# A nanobody against a Mur ligase C-terminal domain

How does a protein grip a surface crowded with charges? The site examined here, on a Mur ligase C-terminal domain-containing protein from unclassified Gemmatimonadota, mixed acidic and basic side chains with leucines and a glycine-rich loop. Polar groups that give up water on binding need well-placed partners in return.

No laboratory measurements were made: all structures and outcomes were computed predictions.

Target sequence: MPGRFDVRGRWIFDVAHNPDGARVLADTLREFDPPHPRRALVGVLGDKDYLGMIDCLTPAVDSFVFTLPDTAPERRRWDLGRLERELGGGGLAVSHEFEPQFERALERVQYDAATVIVTGSFHTVGDALARLPGFAPVG

Starting nanobody: QVQLVESGGGLVQAEGSLRLSCLVSGDVSDIGMMGWYRQAPGKQREFVARITSGGSIKYADSVRGRFTISKDNSKKTLYLQMGSLQPEDTAVYYCRLVSWDDYWGQGTQVTVSS

In silico complex, binder last:
């Protein structure tokens, strides 16, 4: 299972799903210093402290695409409408988009990106790896 | 009905301190975050600080190190301890609560004189 700072070309996959994990990821990104623009595809389960995660990761990335992993259980699904309200009023100064369709979000995050970070849950990393050419699990 | 009532504002000299309180009345389920925002005359409302249900805290750069957000769940009260106040902190301060709905208080005036 890919999991922790899994670097594959311009892609970085990390299954961080809480603020502590996001802090470690952000620290590792600063040390690794991958090229900008760094765009993060983030899908978090609704019962996590996802605002804390986003806040920890913000200093290390240039923009976010927030999405819904297809494999996440419905009862734990992230509410992007609520997230948009929570981030409104200047609560997140870094550029960000909300795209609930995972396949579209994966396309959007690649546009104009030198580095793509995929994080927020095991489901988000798994769904991305399954859809990217050359990264799908063998067998 | 859910209401947010701010108190603790007033006039204070530069380098002074104030503590704002925001009492939540009514029943609110599934609170995602509470926060403070402020609006100076002629400016747009701006973010000051938030605390999430999971306890994560964020401050705006302009107040970090001087202000402290906290909450007391038993009293249903959000606090903002403001220290080292400067004239540019003069604003109406608003409490905000985000759950399924977005709630705002009426605001409390903070005026910092030089």
């Amino acid at each position: 299972m890919p999991g922790r700072f899994d670097v594959r070309g311009r892609w970085i996959f990390d299954v961080a799903h809480n603020p502590d994990g996001a802090r470690v990821l952000a620290d590792t990104l600063r040390e690794f210093d991958p090229p900008h623009p760094r765009r993060a595809l983030v899908g978090v389960l609704g019962d996590k402290d996802y605002l804390g995660m986003i806040d920890c990761l913000t200093p290390a990335v240039d923009s976010f695409v927030f999405t819904l992993p297809d494999t996440a259980p419905e009862r734990r699904r992230w509410d992007l409408g609520r997230l948009e309200r929570e981030l409104g009023g200047g609560g997140l100064a870094v550029s960000h988009e909300f795209e609930p369709q995972f396949e579209r979000a994966l396309e959007r995050v690649q546009y104009d990106a030198a580095t793509v970070i995929v994080t927020g849950s095991f489901h988000t990393v798994g769904d991305a790896l399954a859809r990217l050419p050359g990264f799908a699990p063998v067998g | 009905q859910v209401q947010l009532v701010e108190s603790g504002g007033g006039l204070v000299q530069a380098e002074g301190s104030l503590r704002l309180s925001c009492l939540v009345s009514g029943d609110v389920s599934d609170i995602g975050m509470m926060g403070w925002y402020r609006q100076a005359p002629g400016k747009q409302r701006e973010f000051v600080a938030r605390i999430t249900s999971g306890g994560s805290i964020k401050y705006a750069d302009s107040v970090r190190g001087r202000f402290t957000i906290s909450k007391d769940n038993s009293k249903k009260t959000l606090y903002l301890q403001m220290g080292s106040l400067q004239p540019e902190d003069t604003a109406v301060y608003y409490c905000r609560l985000v759950s399924w709905d977005d709630y705002w208080g009426q605001g409390t005036q903070v005026t910092v004189s030089s």

Numbering runs sequentially along each chain rather than following an antibody scheme. Each variant was built from and compared with the template, the best design up to that point. Substitutions always refer to the binder.

## D30L + D102T

Binder D30, in CDR1, formed a salt bridge and a backbone hydrogen bond with target R82, while D102, in CDR3, grazed target R85. With both replaced, predicted binding was much weaker, and no reliable pose emerged. Removing negative charge beside these arginines was a plausible cause, though neither substitution was tested alone.

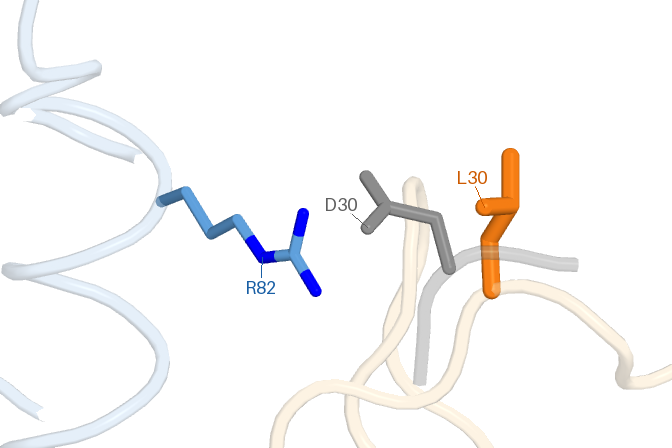
D30L is overlaid on the template's pose near target R82, with the old side chain gray, the new one orange and target residues blue. Here and below, any dashes link polar atoms that lie close in one sampled model; only those that persist from model to model count as bonds in the text.

## G55L + S56Y

In CDR2, G55 lay at the edge of target D49, and S56 hydrogen-bonded to it. The modelled interface deteriorated sharply, leaving the binder's position uncertain. The bulky replacements may have crowded the loop and cost it the serine's bond, but their effects could not be separated.

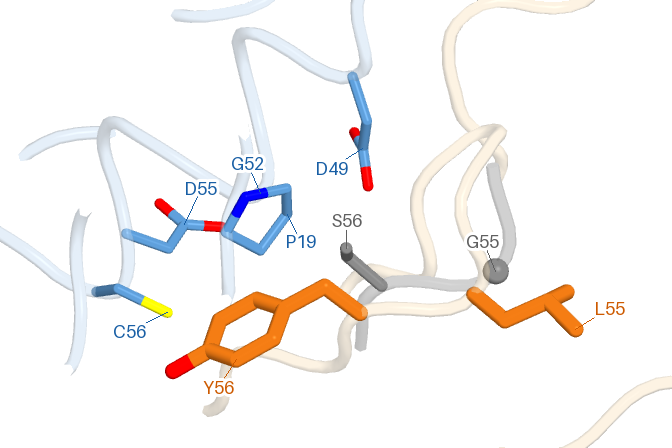
G55L + S56Y is shown with target P19, D49, G52 and D55.

## S56T

This substitution added a methyl group to the serine that bonded to target D49, keeping a hydroxyl. Predicted binding was weaker. T56 rested against target G52 and no longer made the hydrogen bond, suggesting that the branched side chain could not aim its hydroxyl as serine had.

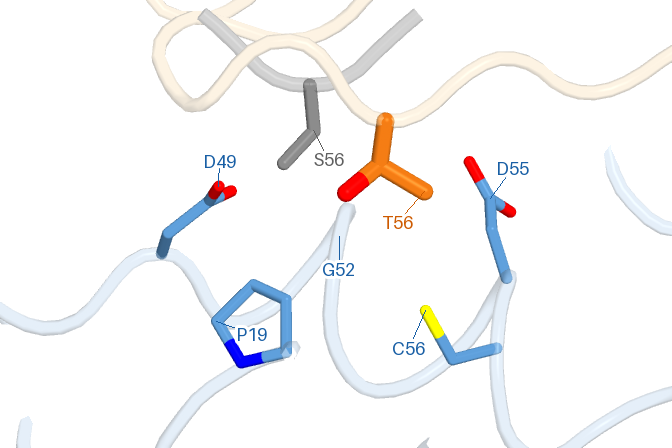
S56T is shown with target D49, G52 and D55.

## V98T

V98, in CDR3, lay against target E86 in a helix. With threonine there, the modelled interface improved, and the variant became the template. T98 kept the packing and added a hydrogen bond to E86. Because the two side chains are nearly the same shape, the gain probably came from offering the glutamate a hydroxyl in place of a methyl.

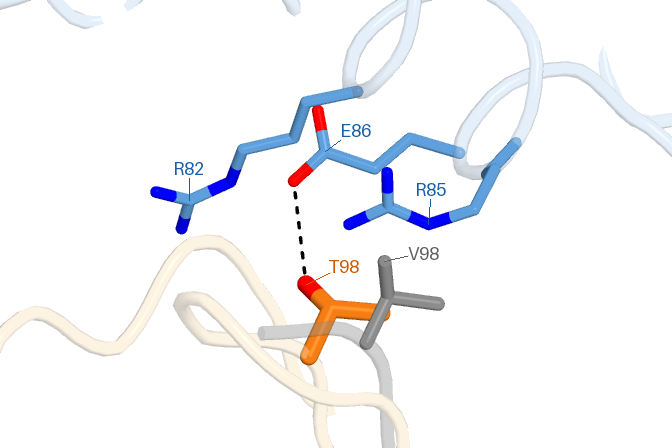
V98T is shown with target R82, R85 and E86.

## S56G

Glycine removed the side chain through which binder S56 bonded to target D49. Predicted binding was far weaker, with no dependable pose. Since glycine adds no bulk, the likely causes were the missing hydroxyl and a looser loop.

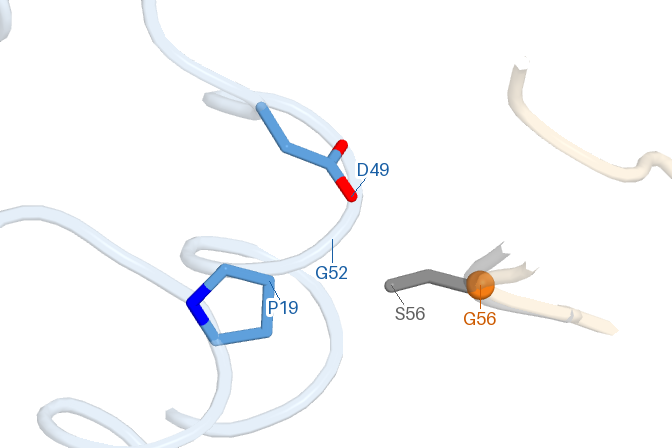
S56G is overlaid on the template's pose beside target P19, D49 and G52.

## T52R

T52, in CDR2, both hydrogen-bonded to target D49 and leaned on target L51. Arginine made the modelled interface deteriorate severely, and the binder could not be placed with certainty. Although its charge complemented the aspartate, it was probably too long to reproduce threonine's close-range bond.

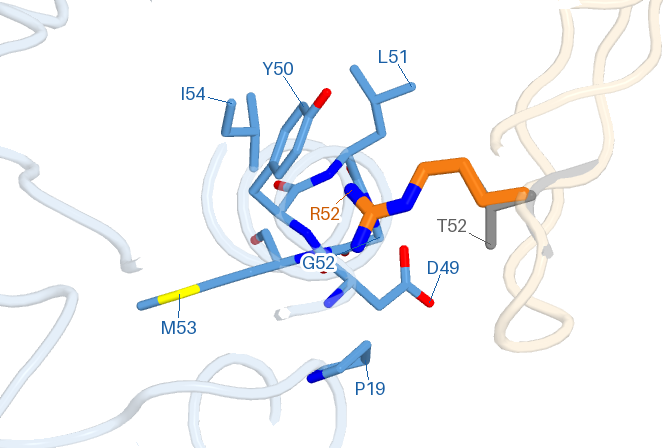
T52R is overlaid on the template's pose near target D49, L51 and G52.

## R50L

Binder R50, in CDR2, touched target L51, formed a salt bridge with target D55 and hydrogen-bonded to the backbone of target G91. Predicted binding became much weaker with leucine, and no trustworthy pose remained. Leucine might have suited L51, but it could supply neither polar interaction, which apparently tied together a target helix and the glycine-rich loop.

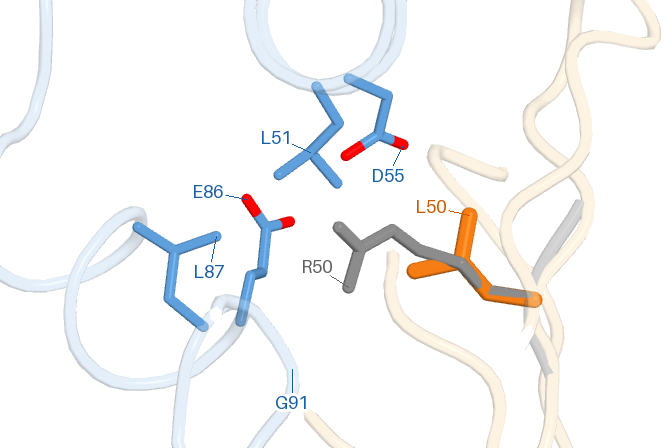
R50L is overlaid on the template's pose among target L51, D55 and G91.

## S99P

The backbone of S99, in CDR3, hydrogen-bonded to target R82. Proline brought a large deterioration in the modelled interface. P99 only brushed R82, and binder D30 also lost its backbone bond to that arginine. The ring's restriction of the backbone may have disturbed how both loops met R82.

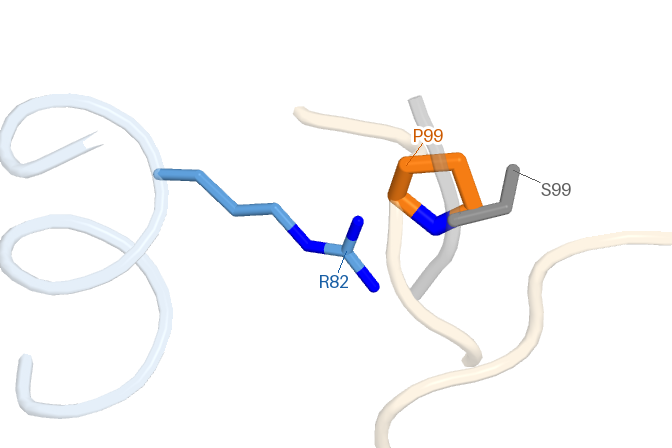
S99P is shown with target R82.

## I31R + G32E

In CDR1, I31 lightly touched target R82, and G32 skirted target R82 and E86. The variant's predicted binding was far weaker.

R31 packed against target D47 and made a backbone hydrogen bond to R82, but brought its positive charge close to that arginine. E32 made only slight contact with R82. Elsewhere in the binder, M33 gained packing on target E86, while D30 lost its salt bridge and backbone bond to R82, and T98 its bond to E86. Repulsion and disrupted pairings probably outweighed the new contacts, though neither substitution could be singled out.

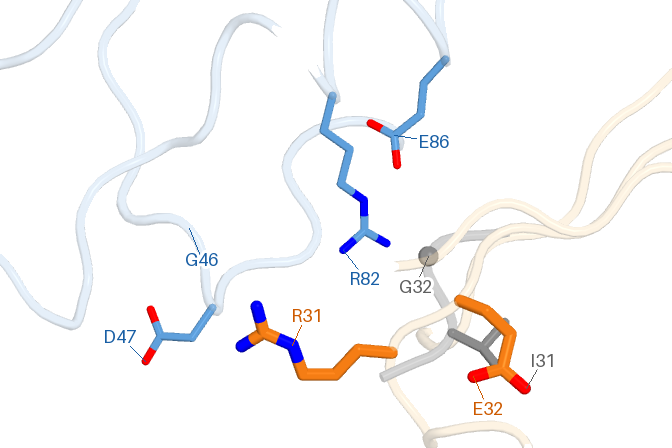
I31R + G32E is shown with target D47, R82 and E86.

## S56R

Here a long, positive side chain replaced the serine bonded to target D49. Once again the modelled interface deteriorated greatly, and the pose was unresolved. As at binder position 52, opposite charge seemed a poor substitute for a short, well-aimed hydrogen bond.

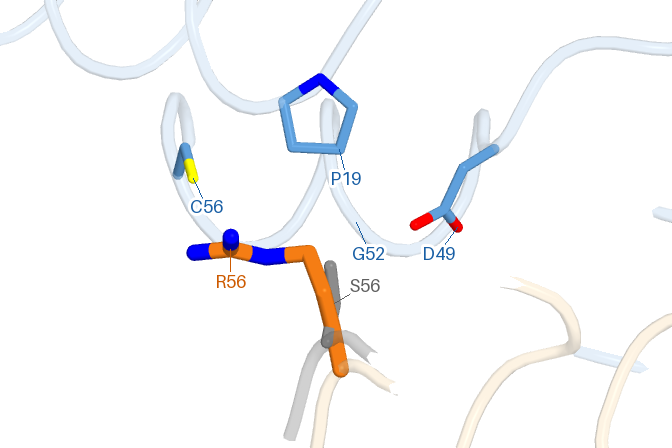
S56R is shown with target P19, D49 and G52.

## G54Y + S56L

G54, in CDR2, made marginal contact with target D49, the hydrogen-bond partner of binder S56. Predicted binding was much weaker for the pair, which yielded no credible pose. Losing the serine could have been enough, given the earlier variants, so the tyrosine's own effect remained unknown.

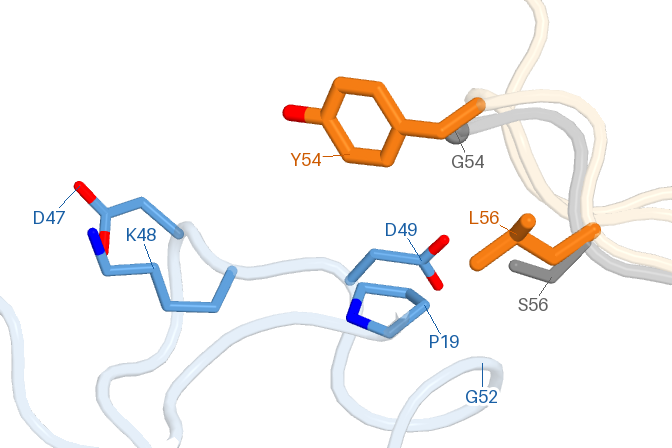
G54Y + S56L is overlaid on the template's pose beside target D47, K48 and D49.

## T52V

Valine preserved the shape of T52, which lay against target L51, but lacked the hydroxyl that bonded to target D49. The modelled interface deteriorated drastically, with no settled pose. This reversed the chemistry of V98T and suggested the same lesson: beside these carboxylates, a hydroxyl was worth more than a methyl.

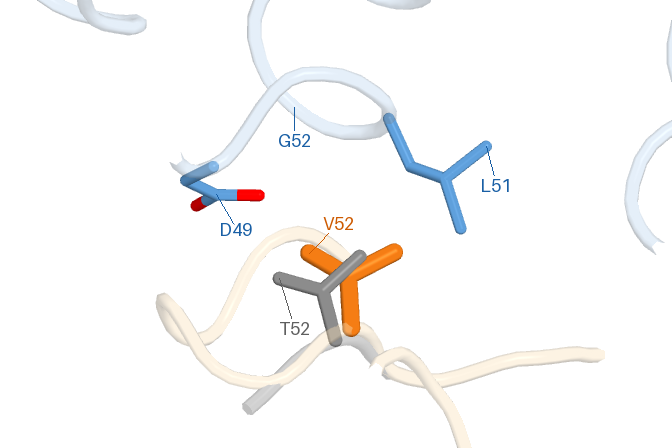
T52V is shown with target D49, L51 and G52.

## M33N + G54Y

M33, in CDR1, packed against target L51, and G54 scarcely reached target D49. Predicted binding was stronger, and both substitutions entered the template.

N33 kept the L51 contact and hydrogen-bonded to target E86. Y54 lay across target K48 and D49 and bonded to the backbone of target D47. Binder T98 gained a backbone bond to target R82, while D30 lost both its bond and its salt bridge there, so that pairing was dispensable in this setting.

Either substitution, or both, could have produced the gain. That tyrosine was accommodated here pointed to S56L as the likelier problem in the earlier pair.

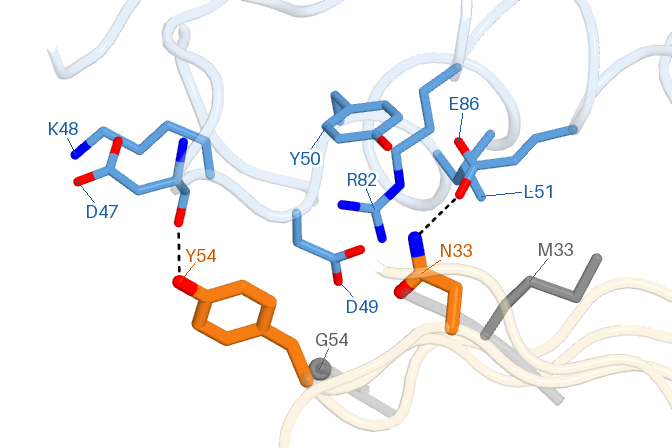
M33N + G54Y is shown with target D47, K48, D49, L51 and E86.

## N33I

Binder N33 touched target L51 and hydrogen-bonded to target E86. With isoleucine, predicted binding was far weaker and the pose became indeterminate. The lost bond probably mattered, but nonpolar methionine had been tolerated in earlier templates, so isoleucine's branching near the backbone may also have fitted poorly.

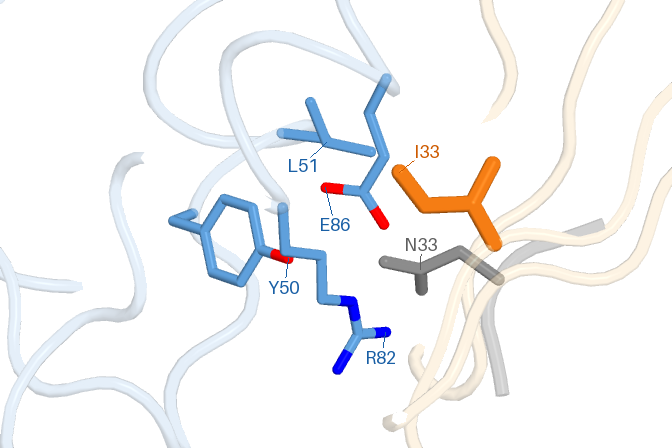
N33I is overlaid on the template's pose near target L51, R82 and E86.

## W100P

In the template, W100 of CDR3 only skimmed target R82 and R85. The modelled interface improved with proline, and the substitution was kept. P100 had no persistent target contact, while neighbouring S99 exchanged its backbone bond to R82 for a side-chain bond. Proline may have favored a useful loop shape, but the contacts alone did not explain the gain.

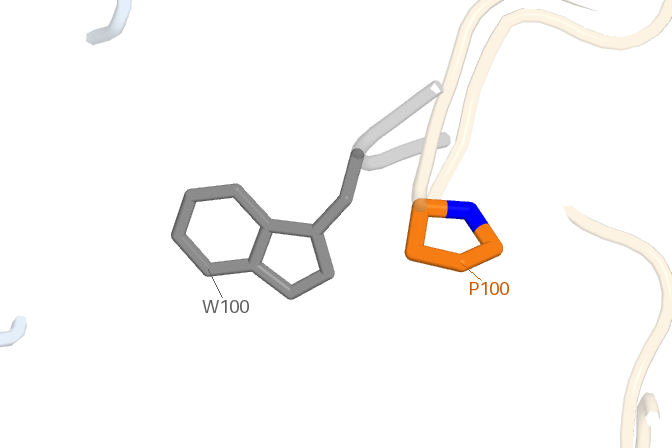
W100P is shown with no target residue near enough to be drawn.

## The resulting design

The best design carried M33N + G54Y + V98T + W100P. Its predicted binding was far stronger than that of the starting nanobody, and its interface was modelled with confidence.

Final nanobody: QVQLVESGGGLVQAEGSLRLSCLVSGDVSDIGNMGWYRQAPGKQREFVARITSYGSIKYADSVRGRFTISKDNSKKTLYLQMGSLQPEDTAVYYCRLTSPDDYWGQGTQVTVSS

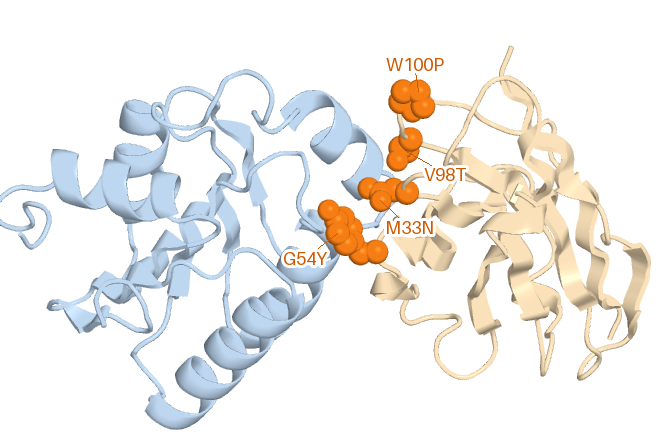
The final complex is shown with the target pale blue, the binder pale orange and the substituted side chains as orange spheres.

## What this target asks of a binder

The predictions favored small polar side chains against the target's carboxylates: binder T52 and S56 at target D49, and binder N33 and T98 at target E86. Binder R50 supplied the long, positive side chain that reached target D55 and the G91 backbone, and it shared target L51 with N33 and T52.

Around this core, binder Y54 covered the target's D47–D49 loop, and framework F47 lay on target G90 and G91, pairing its backbone with G89. Binder S99 bonded to target R82, while binder R96 and D102 engaged target R85 through its backbone and its charge, respectively. These contacts were not all tested individually.

The predictions disfavored every tested replacement of binder R50, T52 or S56, isoleucine at position 33, and the charged pair at positions 31 and 32. Proline was unfavorable at position 99, whose backbone had bonded to the target, yet favorable at position 100, where contact was slight. Overall, they favored keeping short hydrogen bonds intact and adding new ones without sacrificing packing.